The target is a sulfurtransferase TusA family protein: MGEAGEGHGITHRLDVLGFNCPVPVAKTREALEELANGNVLEVLADDPETLQDMPLLIGRGPHALLEVNKEEGEIRFVIEVKA

The starting antibody Fv, numbered sequentially along its heavy (H:) and light (L:) chains, is: VH: EVQLQQSGAELVRPGASVKLSCTASGFSITDHRMHWVKQRPEQGLEWIGRILVGKGAAEYDPSFQGKATITADTSSNTAYLELSSLTSEDTAVYYCTRASQLTSSAMAYWGQGTSVTVSS VL: DIQMTQSPASLSASVGETVTITCRASGNIGDYLAWYQQKQGKSPQLLVYNANRLLDGVPSRFSGSGSGTQYSLKINSLQPEDFGSYYCQHVRSRSPYTFGGGTKLEVK

In silico complex, binder last:
Amino acid sequence: MGEAGEGHGITHRLDVLGFNCPVPVAKTREALEELANGNVLEVLADDPETLQDMPLLIGRGPHALLEVNKEEGEIRFVIEVKA
Amino acid sequence: EVQLQQSGAELVRPGASVKLSCTASGFSITDHRMHWVKQRPEQGLEWIGRILVGKGAAEYDPSFQGKATITADTSSNTAYLELSSLTSEDTAVYYCTRASQLTSSAMAYWGQGTSVTVSS
Amino acid sequence: DIQMTQSPASLSASVGETVTITCRASGNIGDYLAWYQQKQGKSPQLLVYNANRLLDGVPSRFSGSGSGTQYSLKINSLQPEDFGSYYCQHVRSRSPYTFGGGTKLEVK
Repeated sequence: MGEAGEGHGITHRLDVLGFNCPVPVAKTREALEELANGNVLEVLADDPETLQDMPLLIGRGPHALLEVNKEEGEIRFVIEVKA
Repeated sequence: EVQLQQSGAELVRPGASVKLSCTASGFSITDHRMHWVKQRPEQGLEWIGRILVGKGAAEYDPSFQGKATITADTSSNTAYLELSSLTSEDTAVYYCTRASQLTSSAMAYWGQGTSVTVSS
Repeated sequence: DIQMTQSPASLSASVGETVTITCRASGNIGDYLAWYQQKQGKSPQLLVYNANRLLDGVPSRFSGSGSGTQYSLKINSLQPEDFGSYYCQHVRSRSPYTFGGGTKLEVK
């Protein structure tokens, strides 16, 4: 249960549009290390490799990947921080 | 420490061009978009455009197409704003800016500004 | 492209008062909204990002609110250092990052 409120309740946003592998994943890892339990991070990317790399990053750690959505060349990830 | 050091004030004649610089320290401009903002005397802030080095052309507000050219040089870690065909409407302070990771695209870091005066 | 309408353009208030500045977007900006303070002769400084999150070091008397197309910055118990100009800006991807017209907050 996140502290961001009902539903996902985005608390932080990371814009990595225009960056290619490995930058989106690296910046996401750095952001997650700075966030507190229950924070909800939205990541916006457009490198199609993030569709594979981001779930792999999150799946190997404690955080929960709540949503992956691709529309019009943008890929949106919603991650709940579990510390 | 993140710092954006801008070039000095410019006094230029109408019809000329000017190229302003913004040297970054504490980070590489290959890792962050660099933005430019205009502020005319007694007026508000206007977003000019942005560049991400190595990811295609700079992007501009439509009102600055043909007026502004944004470039960058990774070897000197410097972004540039060139203004062409100067008129009195171009008299302003010009800022370079960058977001931080925690602020998404909101502009957390600002240069000190460069004053451009176009004398008529 | 999205236009930002900020009001009021100017505002007079006394130390200790509470003021509210508003910003309306011509389209939904999904809380991609920032607020800046600019004191005379200085660069703008970020106060609020993501509509309601204060940048570290910004006093808690500042608060942002709103969603969709309507946003506000509230300053509780004005201090002498709060007088100056305030700007909203949307930073929604795929469009120019347009500023509101600004609000000049002056001491009464």

All structures and binding effects here are computed estimates that experiments would have to confirm.

We begin with H:Q101I in CDR-H3, where the glutamine rests against target Leu14. The substitution is evaluated for its effect on binding, and the predicted call is neutral, so the starting design remains the running best. Isoleucine touches target Ala31 instead, while L:Ser93 loses its hydrogen bond to target Glu74. It looks like an even trade.

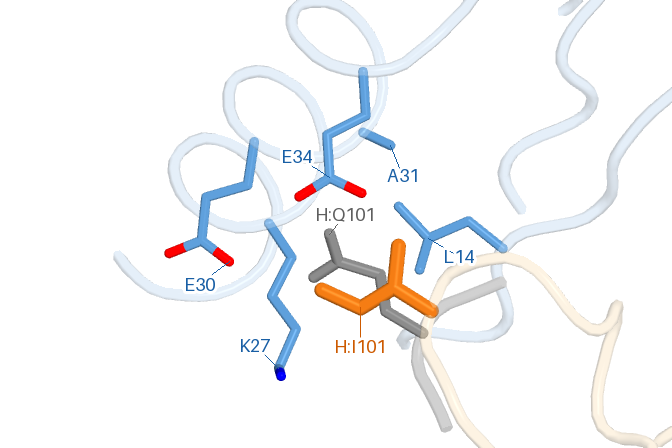
H:Q101I, with the old side chain gray, the new one orange, and target residues including Leu14 and Ala31 blue. These views use one predicted model apiece and draw its polar contacts as dashes; the text counts only contacts that most of the models share.

Next is L:Y32F in CDR-L1. The tyrosine lies against target Arg13 and Leu44 and hydrogen-bonds to Glu42. The predicted effect on binding is negative. The variant cannot be placed reliably, but phenylalanine lacks only the hydroxyl, which suggests that the polar link to Glu42 matters.

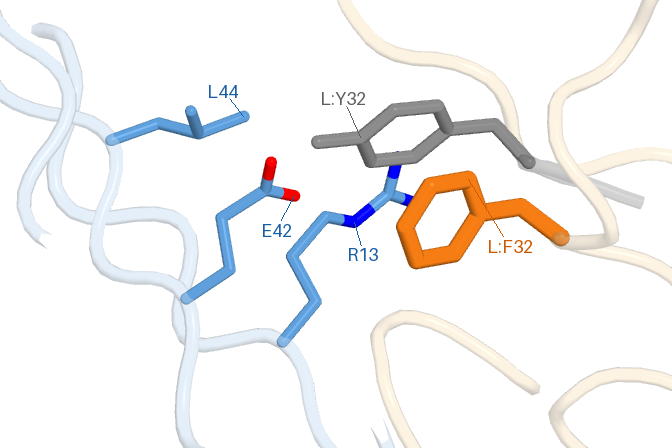
L:Y32F beside target Arg13, Glu42 and Leu44.

In CDR-L3, L:R94Y replaces an arginine that forms a salt bridge with target Glu74 and a hydrogen bond to the Glu72 backbone. This is predicted to be a poorer binder than the running best. No dependable arrangement emerges, and the likely cost is the positive charge that suited this acidic patch.

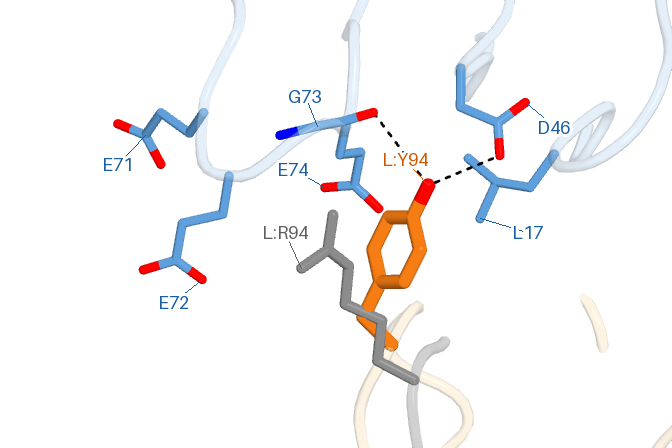
L:R94Y with target Asp46, Glu72 and Glu74.

Now take H:R33I in CDR-H1, where the arginine touches target Leu17 and hydrogen-bonds to its backbone. Predicted binding worsens. The new contacts are uncertain, but an isoleucine side chain cannot donate that hydrogen bond, which may explain the loss.

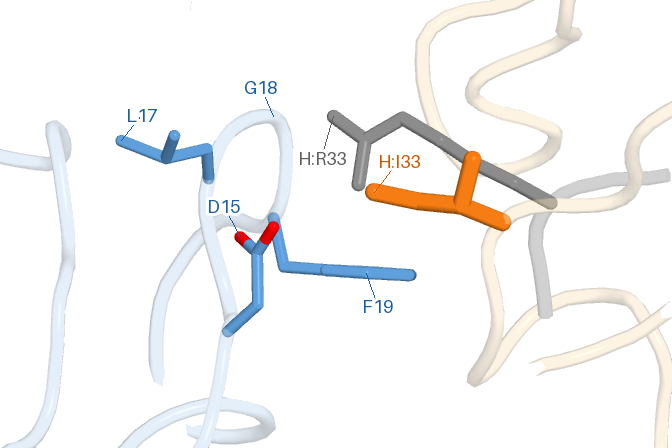
H:R33I near target Asp15, Leu17 and Phe19.

H:S104Y changes a CDR-H3 serine that sits against target Arg13. Evaluated for binding, it draws a strongly unfavorable prediction. We get no trustworthy structure, though plausibly an aromatic ring is too large for the space the serine occupies.

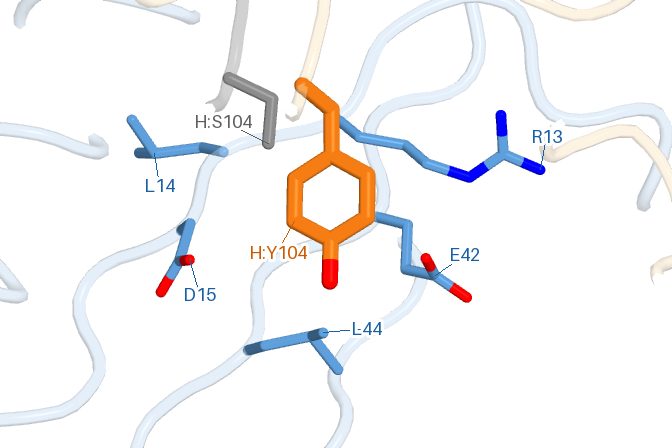
H:S104Y with target Arg13, Leu14 and Asp15.

L:Y32R returns to the tyrosine that contacts target Arg13, Glu42 and Leu44. The computed effect on binding is positive, and this becomes the running best. Arginine forms salt bridges with target Glu6 and Glu42, which apparently outweigh its closeness to the positive Arg13. Elsewhere, H:Gln101 gains contact with target Lys27 and a hydrogen bond to Glu30, and H:Leu102 meets target Glu34, although L:Ser93 lets go of target Glu74.

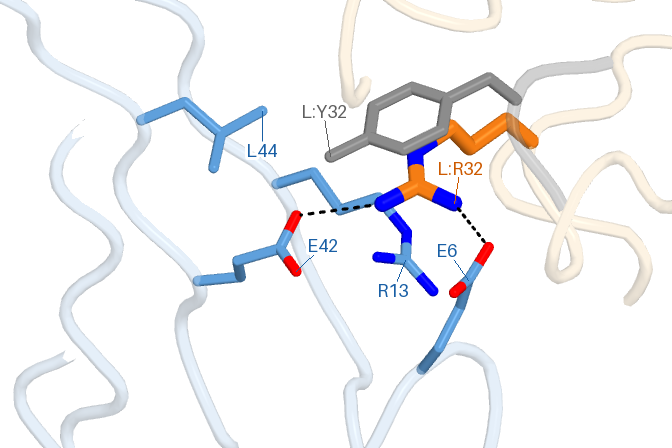
L:Y32R among target Glu6, Arg13, Glu42 and Leu44.

On that background comes L:G30D, at a CDR-L1 glycine whose backbone hydrogen-bonds to target Arg13. We can expect a binder on par with the running best, so glycine stays. Aspartate keeps the same bond, presumably because a backbone contact asks little of the side chain.

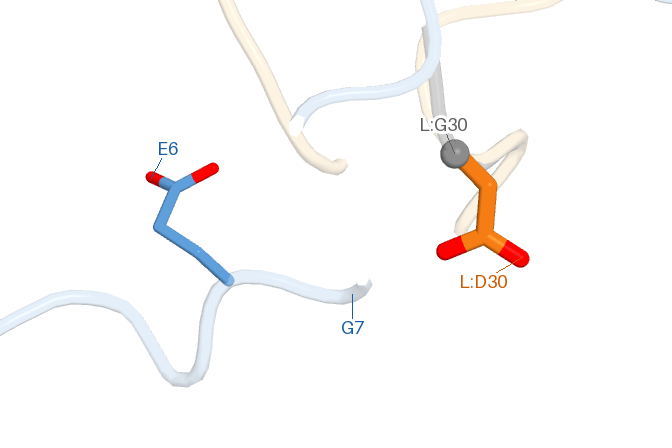
L:G30D near target Glu6 and Gly7.

H:L102R replaces the CDR-H3 leucine leaning on target Glu34. Modelled binding worsens sharply. You might expect a salt bridge, but no convincing complex appears. Perhaps this stretch of target helix, with Ala31 and Leu35 nearby, needs a nonpolar partner more than a complementary charge.

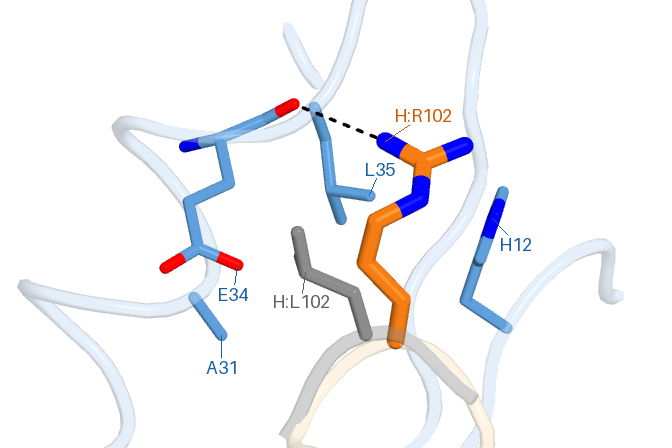
H:L102R with target His12, Ala31, Glu34 and Leu35.

We move to CDR-L2 for L:N50L. The asparagine hydrogen-bonds to target Arg13 and the backbone of Thr11. The computed call on binding is strongly unfavorable, and the variant's placement is uncertain. Leucine is similar in size but has no amide, so the missing hydrogen bonds are the likely cause.

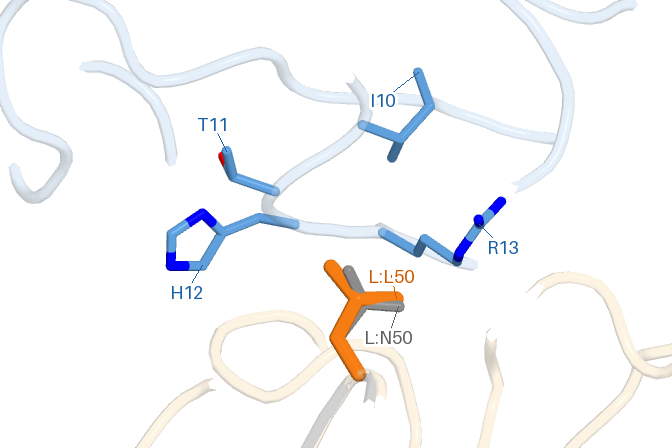
L:N50L laid onto the earlier design's pose, beside target Thr11 and Arg13.

H:S105T adds a methyl group to a CDR-H3 serine that only grazes target Arg13 and Asp15. The predicted effect on binding is strongly negative. There is no reliable structure to inspect, and such faint contacts do not explain so large a drop. Crowding is one guess.

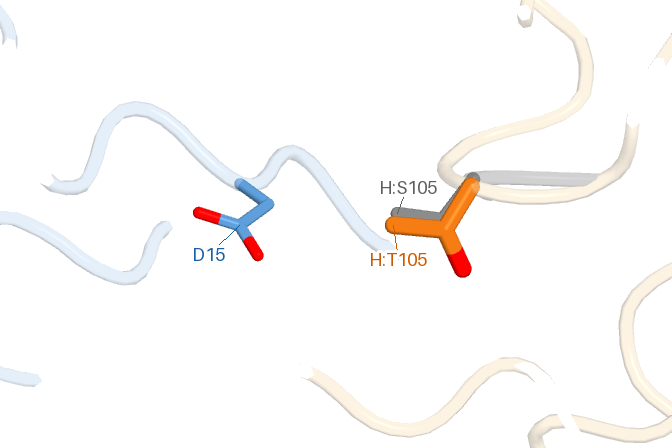
H:S105T laid onto the earlier design's pose, beside target Asp15.

L:N50W puts tryptophan in place of the asparagine bonded to target Thr11 and Arg13. The prediction is a far poorer binder than the running best, with no settled geometry. Taken with the leucine trial, this suggests that the site needs a compact polar group, and extra hydrophobic surface is no replacement.

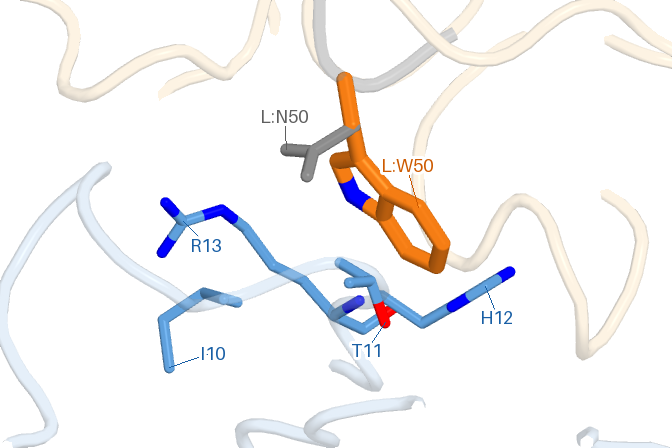
L:N50W laid onto the earlier design's pose, along target Ile10 through Arg13.

With H:R33K we revisit the arginine that hydrogen-bonds to the backbone of target Leu17. Predicted binding improves, and the lysine joins L:Arg32 in the running best. It keeps that bond, adds a salt bridge to target Asp15 and nestles against Phe19. H:His32 also gains a hydrogen bond to target Lys27, and L:Arg32 touches target Gly2. Unlike isoleucine, lysine preserves the charge, and its shorter reach seems to position that charge better than arginine does.

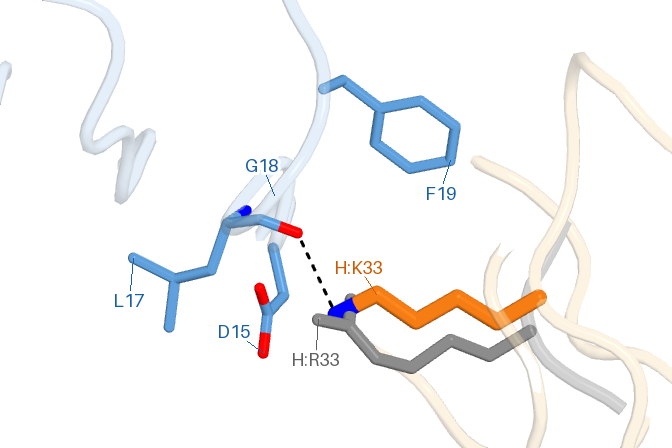
H:R33K with target Asp15, Leu17 and Phe19.

Next door, H:H32V removes the histidine now hydrogen-bonded to target Lys27. Its effect on binding is computed to be neutral, and we keep the histidine. Valine just brushes target Phe19 and Lys27, while H:Gln101 trades its bond to target Glu30 for contact with Ala31. The histidine's hydrogen bond appears dispensable.

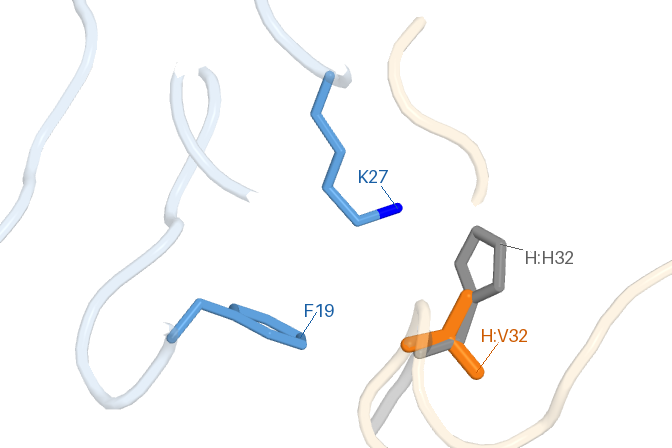
H:H32V beside target Phe19 and Lys27.

L:R32S shortens the arginine that pairs with target Glu42, lies against Gly2 and Arg13, and hydrogen-bonds to the Gly2 backbone. The modelled effect on binding is negative. Serine retains only a glancing contact with Arg13. Like phenylalanine, it offers Glu42 nothing, so this position probably needs both length and a polar tip.

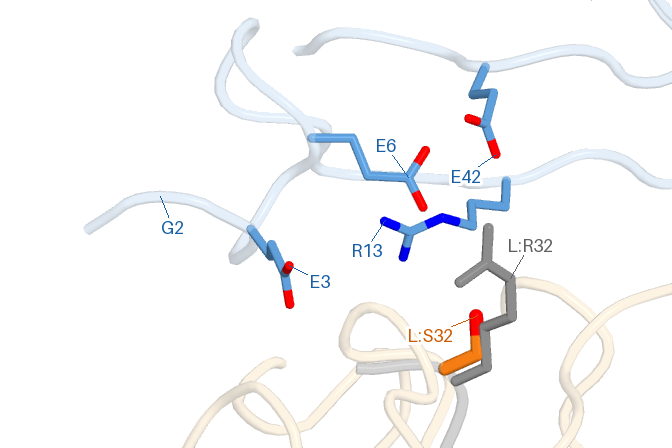
L:R32S with target Gly2, Arg13 and Glu42.

L:D31E lengthens a CDR-L1 aspartate that forms a salt bridge with target Arg13. Binding is expected to be on par with the running best, which stays unchanged. Glutamate gives up the bridge and sits near the like-charged target Glu3, and L:Arg32 no longer rests on target Gly2. These contacts do not explain why the change is tolerated.

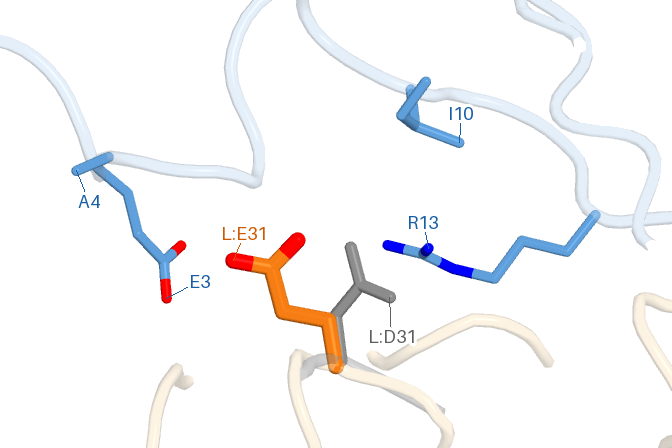
L:D31E near target Glu3 and Arg13.

In CDR-L3, L:R92Y replaces an arginine that scarcely reaches target Met1. Computed binding worsens greatly. Tyrosine finds no consistent partner. H:Ser104, H:Ser105 and L:Arg32 gain contacts with target Arg13, Asp15 and Leu44, respectively, while H:His32, H:Lys33 and H:Gln101 lose theirs with target Lys27, Phe19 and Glu30. That reshuffle hardly accounts for the drop, so the lost charge near the target's acidic N-terminal stretch may matter.

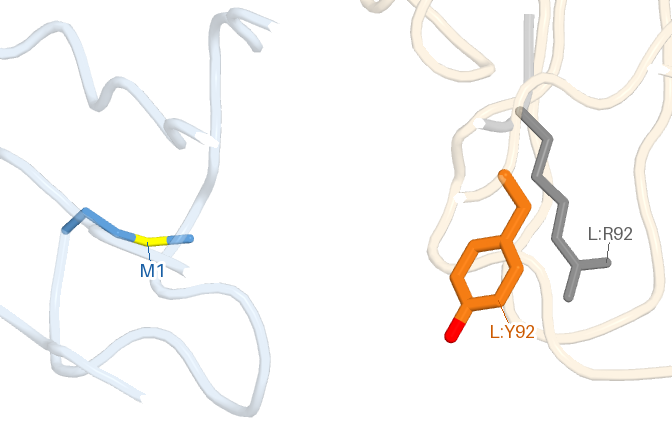
L:R92Y beside target Met1.

We now try H:Q101I on the current running best, where the glutamine lies against target Leu14 and Lys27 and hydrogen-bonds to Glu30. The predicted call on binding is favorable, and the substitution is carried forward. Isoleucine fits against target Leu14, Lys27, Glu30 and Ala31, between strand and helix, although H:His32 loses its bond to Lys27 and L:Arg32 its packing against target Gly2. The same substitution is neutral in the starting design, so L:Y32R+H:R33K may seat the loop where a nonpolar side chain pays off.

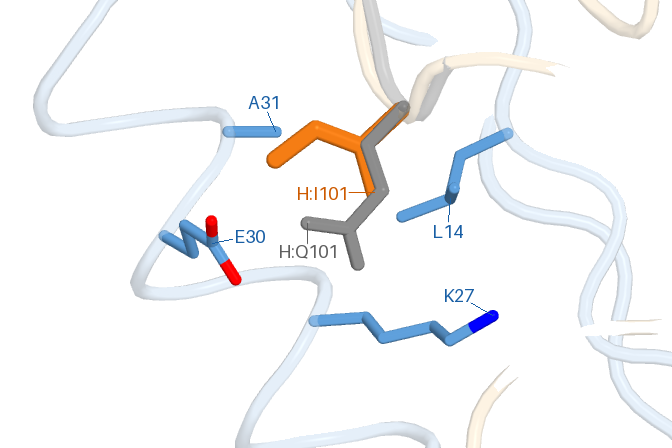
H:Q101I among target Leu14, Lys27, Glu30 and Ala31.

L:R94I replaces an arginine that now touches target Leu17 and forms salt bridges with Asp46 and Glu74. The predicted effect on binding is strongly negative. Isoleucine makes no lasting contact, L:Tyr49 loses its hold on target His12, and L:Ser93 loses its bond to target Asp15. H:Lys55 does gain a bond to the target's Gly18 backbone. As with tyrosine here, removing the charge is the likely problem.

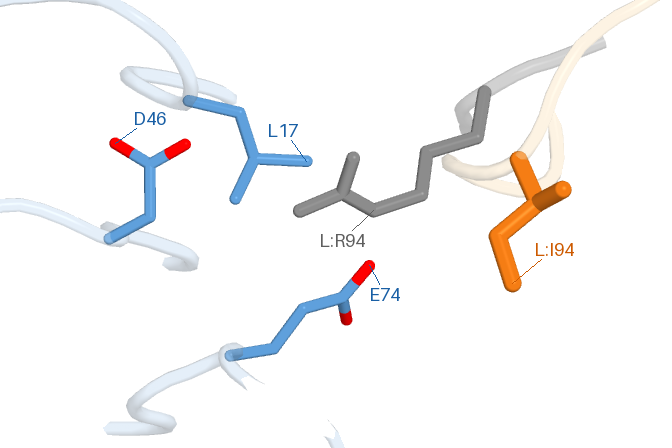
L:R94I with target Leu17, Asp46 and Glu74.

The best design overall is L:Y32R+H:R33K+H:Q101I, with a confidently modelled interface and far better predicted binding than the start: VH: EVQLQQSGAELVRPGASVKLSCTASGFSITDHKMHWVKQRPEQGLEWIGRILVGKGAAEYDPSFQGKATITADTSSNTAYLELSSLTSEDTAVYYCTRASILTSSAMAYWGQGTSVTVSS VL: DIQMTQSPASLSASVGETVTITCRASGNIGDRLAWYQQKQGKSPQLLVYNANRLLDGVPSRFSGSGSGTQYSLKINSLQPEDFGSYYCQHVRSRSPYTFGGGTKLEVK

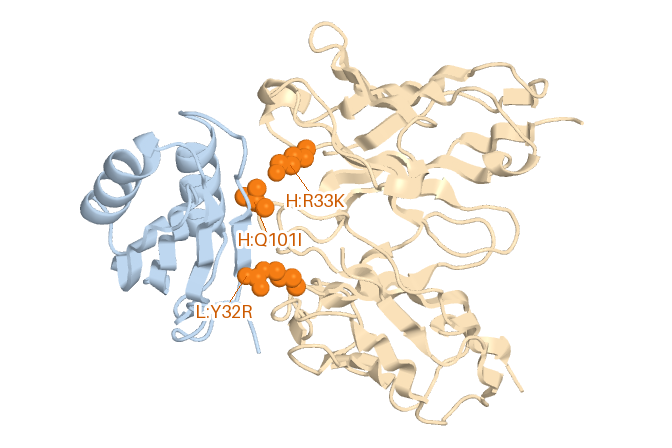
The whole final complex, with the target pale blue, the binder pale orange and the substituted side chains as orange spheres.

So what does this target want? The predictions favor positive side chains that reach its acidic residues: L:Arg32 for target Glu6 and Glu42, H:Lys33 for target Asp15 and the Leu17 backbone, and L:Arg94 for target Asp46 and Glu74. They also favor keeping L:Arg92, which pairs with target Glu3 in the final model. Along the target's helix they prefer aliphatic side chains, namely H:Leu102 and, with the other substitutions present, H:Ile101. Around target Thr11 through Asp15 they favor small polar residues at L:Asn50, H:Ser104 and H:Ser105.

L:Gly30, L:Asp31 and H:His32 each tolerate the substitution tried. The predictions argue against enlarging those CDR-H3 serines, making L:Asn50 hydrophobic, stripping the key positive charges, or putting arginine in place of H:Leu102 simply because a target glutamate is nearby.